Sequence changes in a 74-residue minibinder against a transcriptional repressor from Bacteroidota

The target is a transcriptional repressor from Bacteroidota, a protein that binds DNA and lowers gene expression; the chain used here may be one domain of it.

Target sequence: MLHLSYICIKQINPPAWHQMQHPMTAKDLLQTHQLKRTSCREGLLNAFLASKEALSESDLRDQVAGSYDRTTFYRSFKTLLDAGVIHKIVVDNTLVKYALTTPLTRQHEHVHFFCTCCHTIQCLHSPMTFNLELPMGFHREDVEILIKGTCPTCC

The binder is a helical minibinder of 74 residues.

Starting design: PTAQDLIELMDRIDRADGLEEHSRLNNRFKRLMRRYVRENPGNRRDIRILKRAYKKLVRDATSPADEEFLKELA

Predicted starting complex, target first:
Amino acid sequence: MLHLSYICIKQINPPAWHQMQHPMTAKDLLQTHQLKRTSCREGLLNAFLASKEALSESDLRDQVAGSYDRTTFYRSFKTLLDAGVIHKIVVDNTLVKYALTTPLTRQHEHVHFFCTCCHTIQCLHSPMTFNLELPMGFHREDVEILIKGTCPTCC
Amino acid sequence: PTAQDLIELMDRIDRADGLEEHSRLNNRFKRLMRRYVRENPGNRRDIRILKRAYKKLVRDATSPADEEFLKELA
Repeated sequence: MLHLSYICIKQINPPAWHQMQHPMTAKDLLQTHQLKRTSCREGLLNAFLASKEALSESDLRDQVAGSYDRTTFYRSFKTLLDAGVIHKIVVDNTLVKYALTTPLTRQHEHVHFFCTCCHTIQCLHSPMTFNLELPMGFHREDVEILIKGTCPTCC
Repeated sequence: PTAQDLIELMDRIDRADGLEEHSRLNNRFKRLMRRYVRENPGNRRDIRILKRAYKKLVRDATSPADEEFLKELA
């Protein structure tokens, strides 16, 4: 029993992490995206790194903004978004959340699961390729997939 | 736009509530500031004052795009 759990953890988690370097820190993320280190940018990234779920703007404001003026908070947030360190997730034009953009979301795009019961959003890491053919003249820049359902906690 | 309009817009940016409102006002400021400089190239003193005010507004959160914008206003 413990052996099987041990193996499952290694096989499920390590494949993505084996193909990656050490766990990312806020410093590493800023350096990789060629962004100057500031305490507000690091604070924002630390909130994302500590979270298993996508975070709303109010979640981030509650965790971080108390230490910074509004302009510093919003501009740091915008800088991370524009540089692609984090990305926006929109559900039904009313729910907006944000998550770290990982290297694993490259060709497999952004696949997110929205629980209709608890309203959490989790980023799914799937090796699946989505073969969508577009009419002639349309050019794909990005693909975002939102799966709606009931998460294991709410089942 | 007048120099005063741009000063008031910077104050609105500083008081913005939410990421989307802040971003919209900031983008509008950049568009109108470029227009002001283009239409009033002789107002060098006012242009300098506006640039300095914007630098103060964004100081600790200056982005690469802000740096490029400020260089464009030379």

The site lies mostly on target helices, from Arg41 through Glu57 and Arg61 to the stretch Arg70–Leu81, with Tyr98 on a strand and Leu35, Lys36 and Thr38 in loops. It mixes positive charge (Arg70, Arg75, Lys78) with greasy or aromatic surface (Leu35, Tyr74, Phe77). In the starting design, binder helix 2 lies along Tyr74–Lys78, while helices 3 and 4 and the loop between them reach Arg75, Thr79 and Leu35. Structures and outcomes alike are computed, inferred from a structure prediction model's view of the interface, and none is measured. Each candidate is compared with the running best, at first the starting design.

Candidate 1. The changes are methionine in place of Leu19 and serine in place of Asp60. Leu19, on helix 2, rests against target Tyr74, Phe77 and Lys78, and its backbone hydrogen-bonds to target Glu57; Asp60, in a loop, grazes target Thr38 and Thr72. Given both changes, the variant is expected to fall short of the running best in binding the target. The model gives no reliable placement from which to read new contacts. Methionine's longer, more flexible chain may suit this surface less well, but the pair is not separated here.

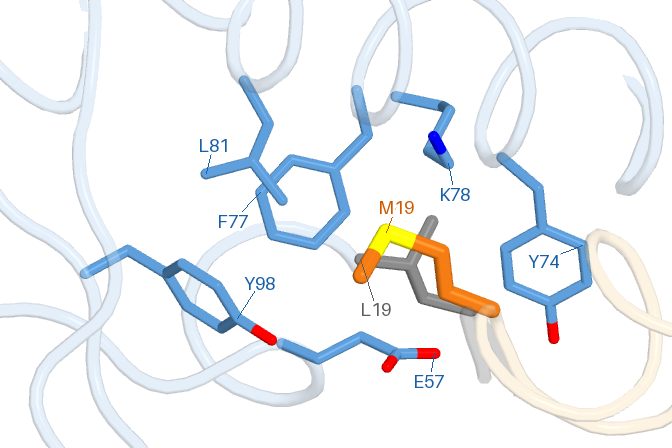
Methionine in place of Leu19 (old side chain gray, new orange), with target Glu57, Tyr74, Phe77 and Lys78 among the residues in blue. Each close-up shows one of several predicted models, with close polar atoms joined by dashes; the discussion ignores those that don't recur across predictions.

Candidate 2. Glutamine replaces both Asn26 and Tyr54, and methionine replaces Ala61. Asn26 (helix 2) and Tyr54 (helix 3) each hydrogen-bond to target Arg75, and Ala61, in a loop, sits against the same arginine. Together, the three changes are predicted to hurt binding badly. The binder's position is too uncertain to describe contacts. All three sites surround Arg75, so added bulk there is a possible cause, though none of the changes is isolated.

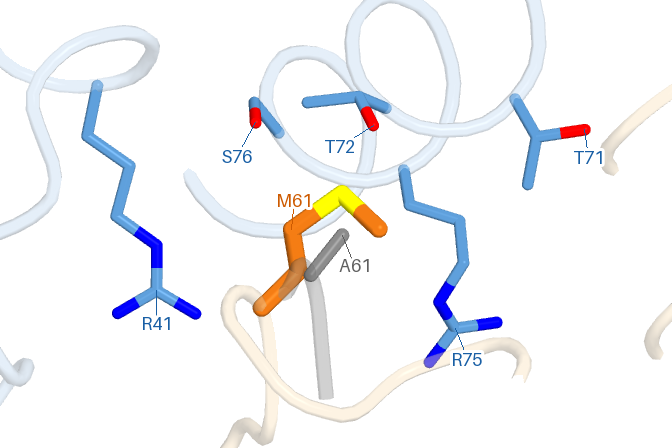
Methionine in place of Ala61, near target Arg41, Thr71, Thr72, Arg75 and Ser76.

Candidate 3. The only change is alanine in place of Pro64, which begins helix 4 and lies against target Leu35. With alanine here, the binder is expected to bind less tightly. Ala64 keeps no steady contact with the target, and two neighboring contacts also go: Tyr54 with Arg75 and Ser63 with Thr79. The likely reason is that the smaller side chain offers Leu35 less nonpolar surface.

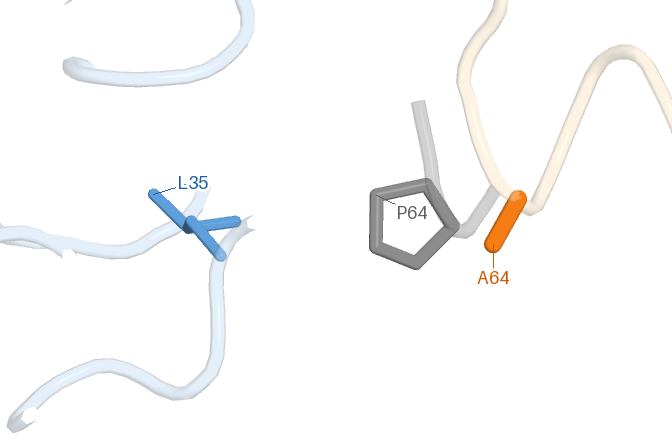
Alanine in place of Pro64, near target Leu35.

Candidate 4. The only change is leucine in place of Ala61, the small loop residue beside target Arg75. Given this change, the variant is expected to fall far short of the running best in binding the target. No dependable arrangement of the complex emerges. Leucine is much larger than alanine, and the space beside Arg75 probably cannot take it.

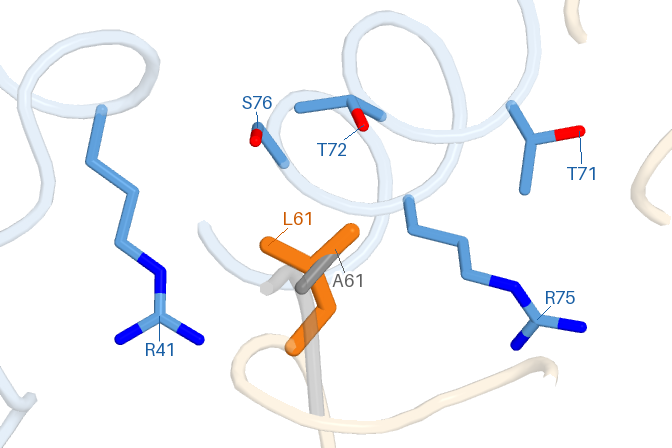
Leucine in place of Ala61, near target Arg41, Thr71, Thr72, Arg75 and Ser76.

Candidate 5. The only change is tryptophan in place of Leu19, which covers target Tyr74, Phe77 and Lys78. Tryptophan is predicted to hurt binding. Yet Trp19 keeps the backbone hydrogen bond to Glu57, spreads onto Glu57 and Leu81, and hydrogen-bonds to Tyr98. Elsewhere, binder Glu20 gains a salt bridge with Lys88 and Ala61 meets Thr72, while Ser63 loses Thr79. More contacts do not mean a better prediction here; the large ring may fit the site poorly.

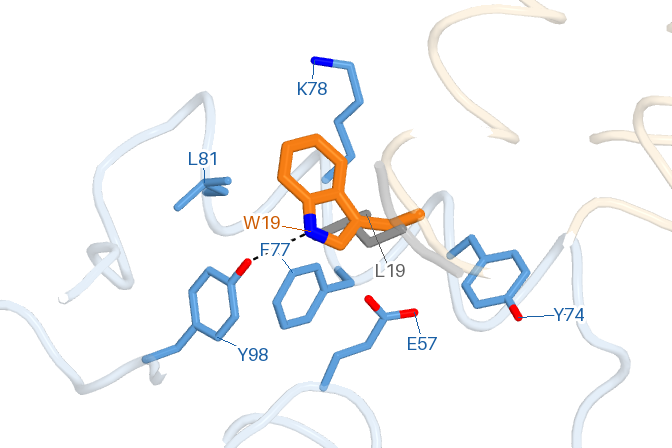
Tryptophan in place of Leu19, near target Glu57, Tyr74, Phe77, Lys78, Leu81 and Tyr98.

Candidate 6. The changes are lysine in place of Asp14 and serine in place of Gly18. Asp14, on helix 1, hydrogen-bonds to target Thr71; Gly18, in the loop before helix 2, uses its backbone to hydrogen-bond to target Tyr74. With both changes, the binder is expected to bind more tightly, and this candidate becomes the running best. Lys14 only grazes Arg70 and Thr71, while Ser18 keeps its backbone bond. The backbone of Asp17 now also bonds to Tyr74, Ala61 meets Thr72, and Asp60 comes near like-charged Asp69. Lysine beside Arg70 offers no obvious charge benefit, and the contacts do not show which change matters.

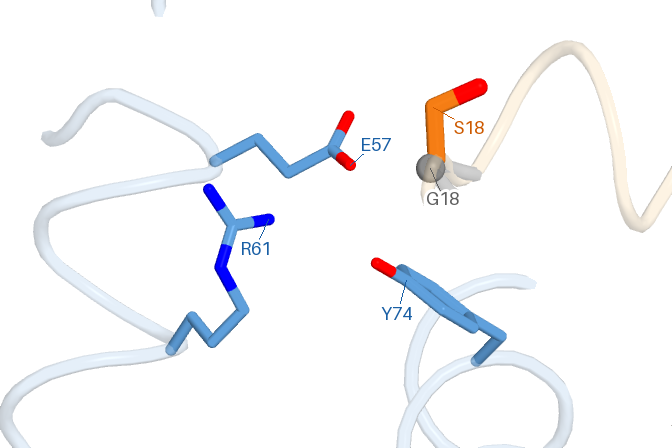
Serine in place of Gly18, near target Glu57, Arg61 and Tyr74.

Candidate 7. The only change is arginine in place of Tyr54, which hydrogen-bonds to target Arg75 from helix 3. Given this change, the variant is expected to fall far short of the running best in binding the target. Contacts cannot be read with any confidence. A second positive charge facing Arg75 is likely to be repelled.

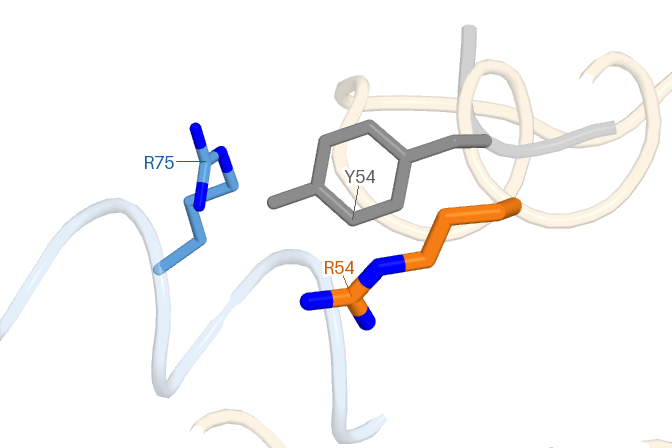
Arginine in place of Tyr54, near target Arg75.

Candidate 8. The changes are aspartate in place of His22 and threonine in place of Asp60. His22, on helix 2, touches target Thr71, Tyr74 and Arg75; Asp60 sits near like-charged Asp69. The two changes together are predicted to hurt binding. Asp22 now meets only Tyr74, whereas Thr60 hydrogen-bonds to Thr72. The smaller aspartate probably covers less of the site than histidine's ring, though the pair is not separated.

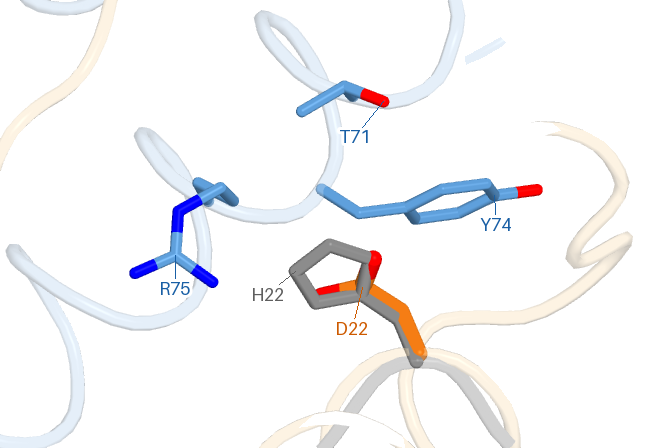
Aspartate in place of His22, near target Thr71, Tyr74 and Arg75.

Candidate 9. The changes are threonine in place of Leu19 and glutamate in place of Pro64, at the positions facing target Tyr74–Lys78 and Leu35 respectively. With both changes, the binder is expected to bind less tightly. Thr19 keeps the leucine's contacts and adds a hydrogen bond to Glu57, but Glu64 holds nothing steadily. The backbone of Ala16 gains bonds to Arg70 and Tyr74, and Asp60 meets Thr72; Tyr54, Thr62 and Ser63 lose Arg75, Arg41 and Thr79. Polar side chains probably suit the greasy parts of these surfaces less well.

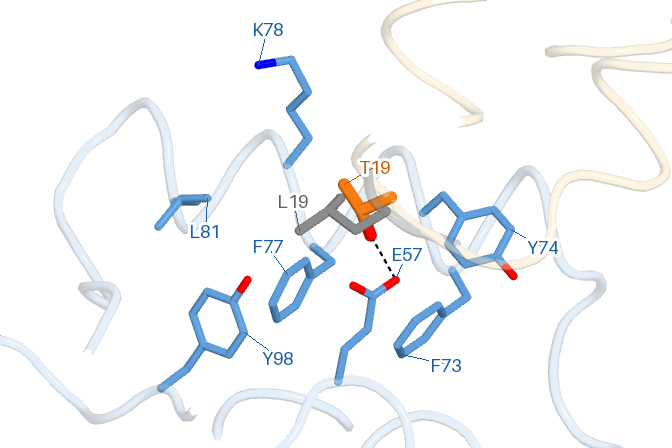
Threonine in place of Leu19, near target Glu57, Phe73, Tyr74, Phe77, Lys78, Leu81 and Tyr98.

Candidate 10. The only change is phenylalanine in place of Tyr54, whose hydrogen bond to target Arg75 depends on a hydroxyl that phenylalanine lacks. Given this change, the variant is expected to surpass the running best in binding the target, and it takes over that role. Phe54 has only slight contact with Arg75. The listed contacts do not explain the gain; they suggest only that the aromatic ring may matter more than the hydroxyl.

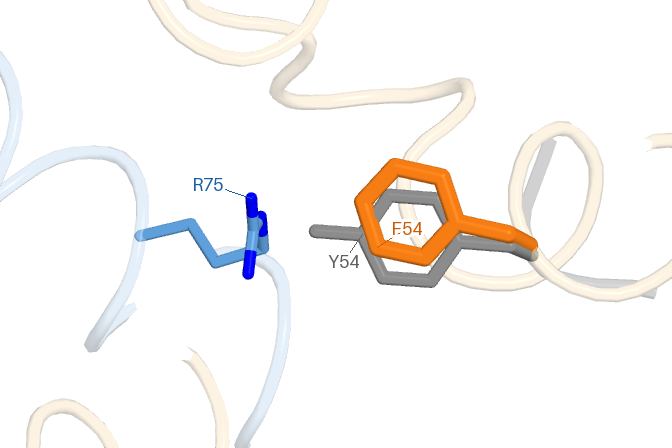
Phenylalanine in place of Tyr54, near target Arg75.

Candidate 11. Aspartate returns in place of Lys14, valine replaces Ser23, and aspartate replaces Asn26. Lys14 grazes target Arg70 and Thr71, Ser23 lies against Lys78, and Asn26 hydrogen-bonds to Arg75. The three changes together are predicted to help binding, and the candidate becomes the running best. Asp14 hydrogen-bonds to Thr71, Val23 stays against Lys78, and Asp26 forms a salt bridge with Arg75. Leu19 also meets Tyr74, and Asp60 no longer sits near Asp69. The new opposite charge facing Arg75 is a plausible contributor, but no single change is isolated.

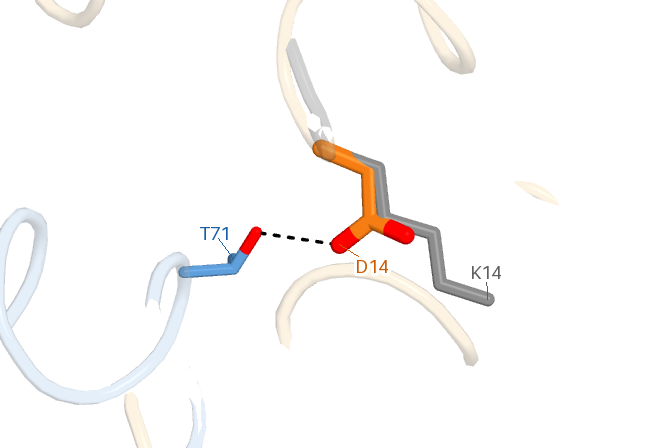
Aspartate in place of Lys14, near target Thr71.

Candidate 12. The changes are alanine in place of Asp17, phenylalanine in place of Asp26 and phenylalanine in place of Leu57. Asp17 and Asp26 form salt bridges with target Arg70 and Arg75, and Leu57, on helix 3, lies against Thr71. With these changes, the binder is expected to bind less tightly. Ala17 retains only its backbone bond to Tyr74, Phe26 rests against Arg75, and Phe57 still meets Thr71. Leu19 loses Lys78, and both His22 and Val58 lose contacts with Arg75. Losing two opposite-charge pairs is the likeliest reason.

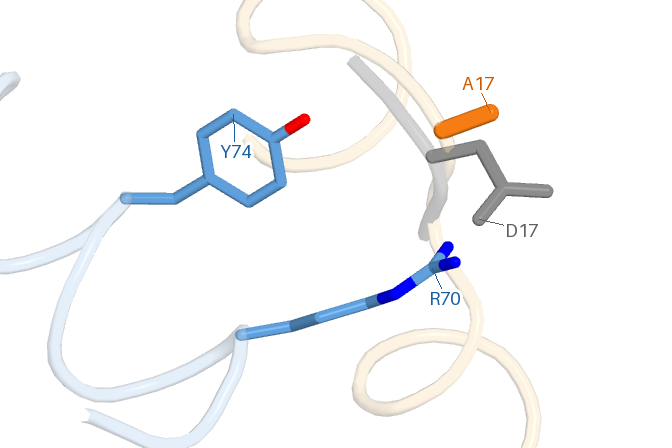
Alanine in place of Asp17, near target Arg70 and Tyr74.

Candidate 13. The only change is glutamate in place of Leu19, at the center of the contact with target Tyr74, Phe77 and Lys78. Given this change, the variant is expected to fall far short of the running best in binding the target. The complex is not placed reliably. A negative charge close to Phe77 and like-charged Glu57 is probably unwelcome, even with Lys78 nearby.

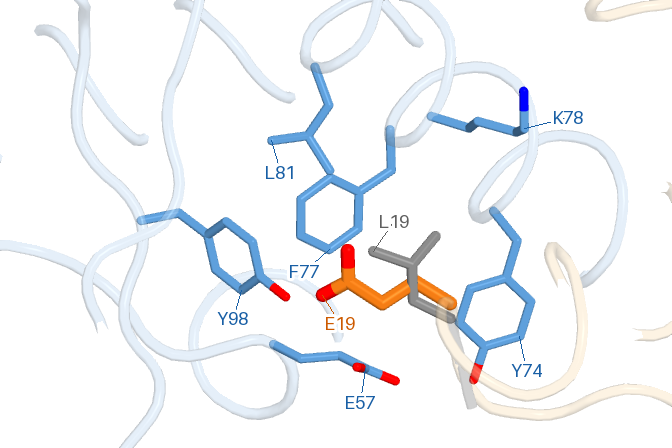
Glutamate in place of Leu19, laid onto the earlier design's pose, near target Glu57, Tyr74, Phe77, Lys78, Leu81 and Tyr98.

Candidate 14. The changes are asparagine in place of Ile13, isoleucine in place of Leu19 and histidine in place of Val23. Ile13 grazes target Thr71, Leu19 covers Tyr74, Phe77 and Lys78, and Val23 lies against Lys78. Together, the changes are predicted to hurt binding badly. Asn13 grazes Arg75 instead, Ile19 keeps its contacts and adds Glu57, and His23 stays on Lys78. Glu20 and Asp26 gain salt bridges with Lys88 and Lys78, but His22 loses Thr71 and its hydrogen bond to Arg75. These contacts do not account for so large a drop.

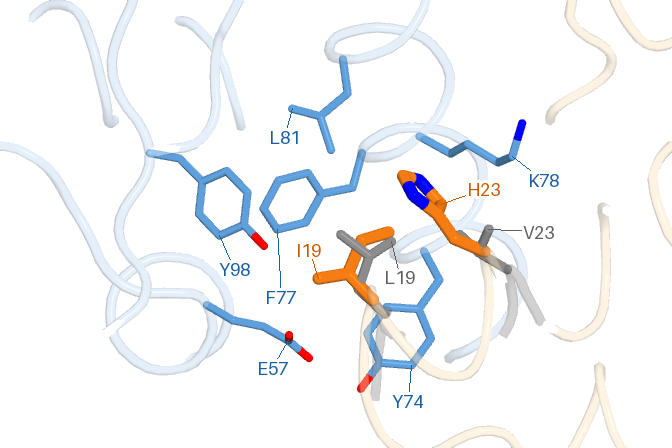
Isoleucine in place of Leu19 and histidine in place of Val23, near target Glu57, Tyr74, Phe77, Lys78, Leu81 and Tyr98.

Candidate 15. The only change is serine in place of Asp60, a loop residue with slight contact to target Thr38. With serine here, the binder is expected to bind about as tightly, and the running best is kept. Ser60 has the same slight contact, so neither charge nor size seems important at this spot.

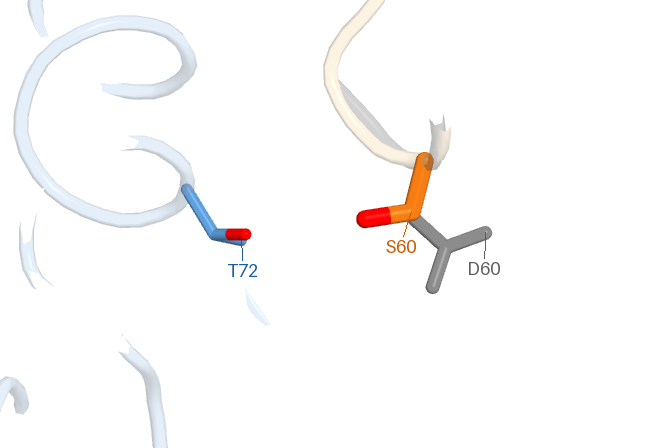
Serine in place of Asp60, near target Thr72.

Candidate 16. The changes are leucine in place of Ile13, valine in place of Ala16 and threonine in place of Leu57. Ile13 and Ala16 have marginal contacts with target Thr71 and with Arg70 and Tyr74; Leu57 lies against Thr71. Given these changes, the variant is expected to roughly equal the running best in binding the target, which stays unchanged. Val16 now meets Tyr74 and its backbone bonds to Arg70, while Thr57 only grazes Thr71. Asp14 bonds to the backbone of Arg70 and Thr71 but nears like-charged Asp69. Gains and losses may simply offset.

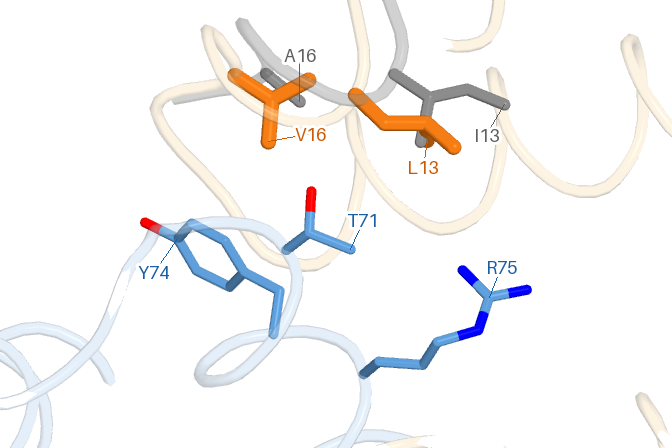
Valine in place of Ala16 and leucine in place of Ile13, near target Thr71, Tyr74 and Arg75.

Candidate 17. The changes are leucine in place of Ala16 and glycine in place of Ala61. Ala16 grazes target Arg70 and Tyr74, and Ala61 sits against Thr72. This pair of changes is predicted to hurt binding badly. The model settles on no trustworthy interface. Leucine may be too large at 16, and glycine leaves Thr72 without a side chain to meet, but the two effects cannot be told apart.

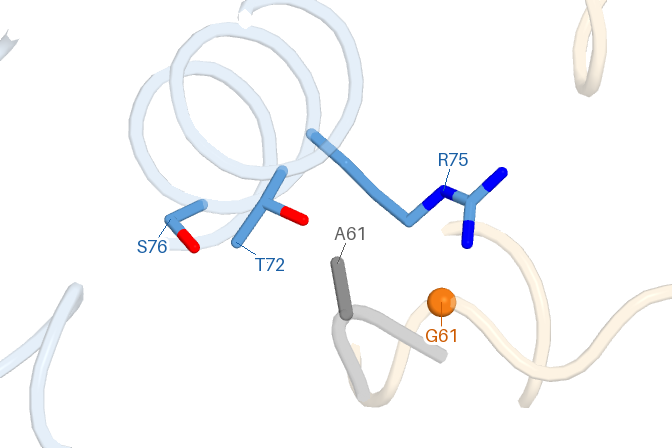
Glycine in place of Ala61, near target Thr72, Arg75 and Ser76.

Candidate 18. The changes are valine in place of Leu19, serine in place of Asp26 and glutamate in place of Leu57, at positions facing target Tyr74–Lys78, Arg75 and Thr71. With these changes, the binder is expected to bind far less tightly. Val19 meets Phe73 but no longer Lys78, Ser26 gives up the salt bridge to Arg75, and the binder's new Glu57 forms one instead. Glu20 reaches Lys88, Val96 and Tyr98, while Asp14 and His22 lose their hydrogen bonds to Thr71 and Arg75. Moving the negative charge from 26 to 57 apparently does not compensate.

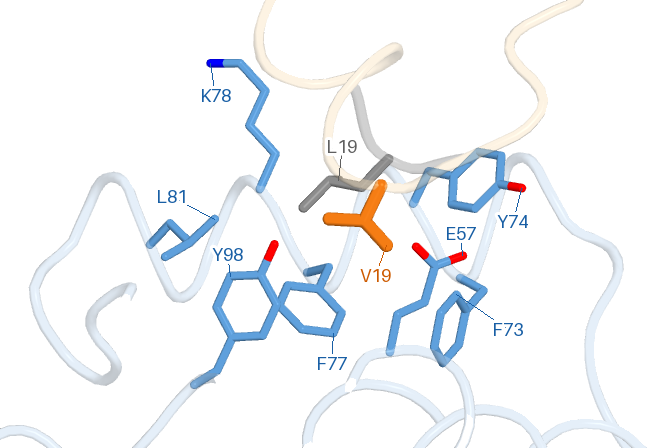
Valine in place of Leu19, near target Glu57, Phe73, Tyr74, Phe77, Lys78, Leu81 and Tyr98.

Candidate 19. The changes are glutamate in place of Arg15, tyrosine in place of Ser18 and tryptophan in place of Thr62. All three residues hydrogen-bond through their backbones, to target Arg70, Tyr74 and Arg41 respectively. Given these changes, the variant is expected to fall far short of the running best in binding the target. All three backbone bonds persist, and the only listed loss is Leu19's contact with Lys78. The contacts therefore explain little; crowding by the two larger aromatic side chains is one possibility.

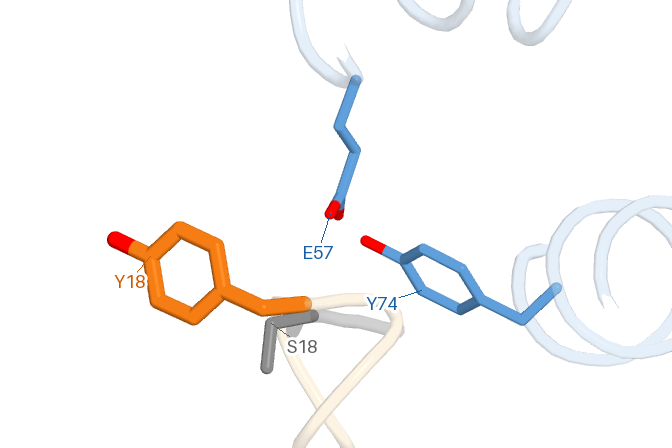
Tyrosine in place of Ser18, near target Glu57 and Tyr74.

The overall best is candidate 11, which differs from the starting design by Ser18, Val23, Asp26 and Phe54, and is predicted to bind far more tightly than it.

Final design: PTAQDLIELMDRIDRADSLEEHVRLDNRFKRLMRRYVRENPGNRRDIRILKRAFKKLVRDATSPADEEFLKELA

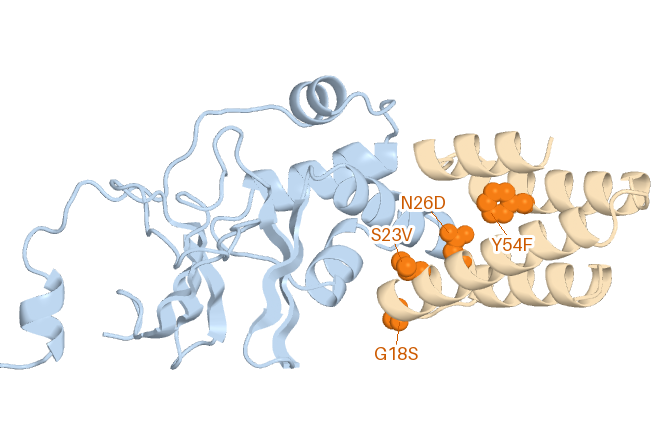
The whole final complex, target pale blue and binder pale orange, with side chains that differ from the start as orange spheres.

The predictions favor a binder that meets this target's positive charge with negative charge and its greasy surface with a well-sized nonpolar side chain. Position 19 is central: leucine is preferred over every replacement tried, with tryptophan and glutamate tested alone and the others only in company. Aspartates at 17 and 26 pair with target Arg70 and Arg75, and candidates that lose one or both fare worse, though always alongside other changes. Position 54 favors an aromatic side chain without need of a hydroxyl, and arginine there is best avoided. Position 61 favors alanine: leucine alone is strongly disfavored, and methionine and glycine appear only in poor combinations. Proline at 64 suits target Leu35 better than alanine does. Histidine at 22 also seems worth keeping, on less certain evidence. Serine at 18 and valine at 23 belong to the best design, but their separate effects are unknown, as is the choice between lysine and aspartate at 14. Position 60 tolerates serine. Finally, added contacts alone are a poor guide, since several candidates gain them and are still predicted to bind less well.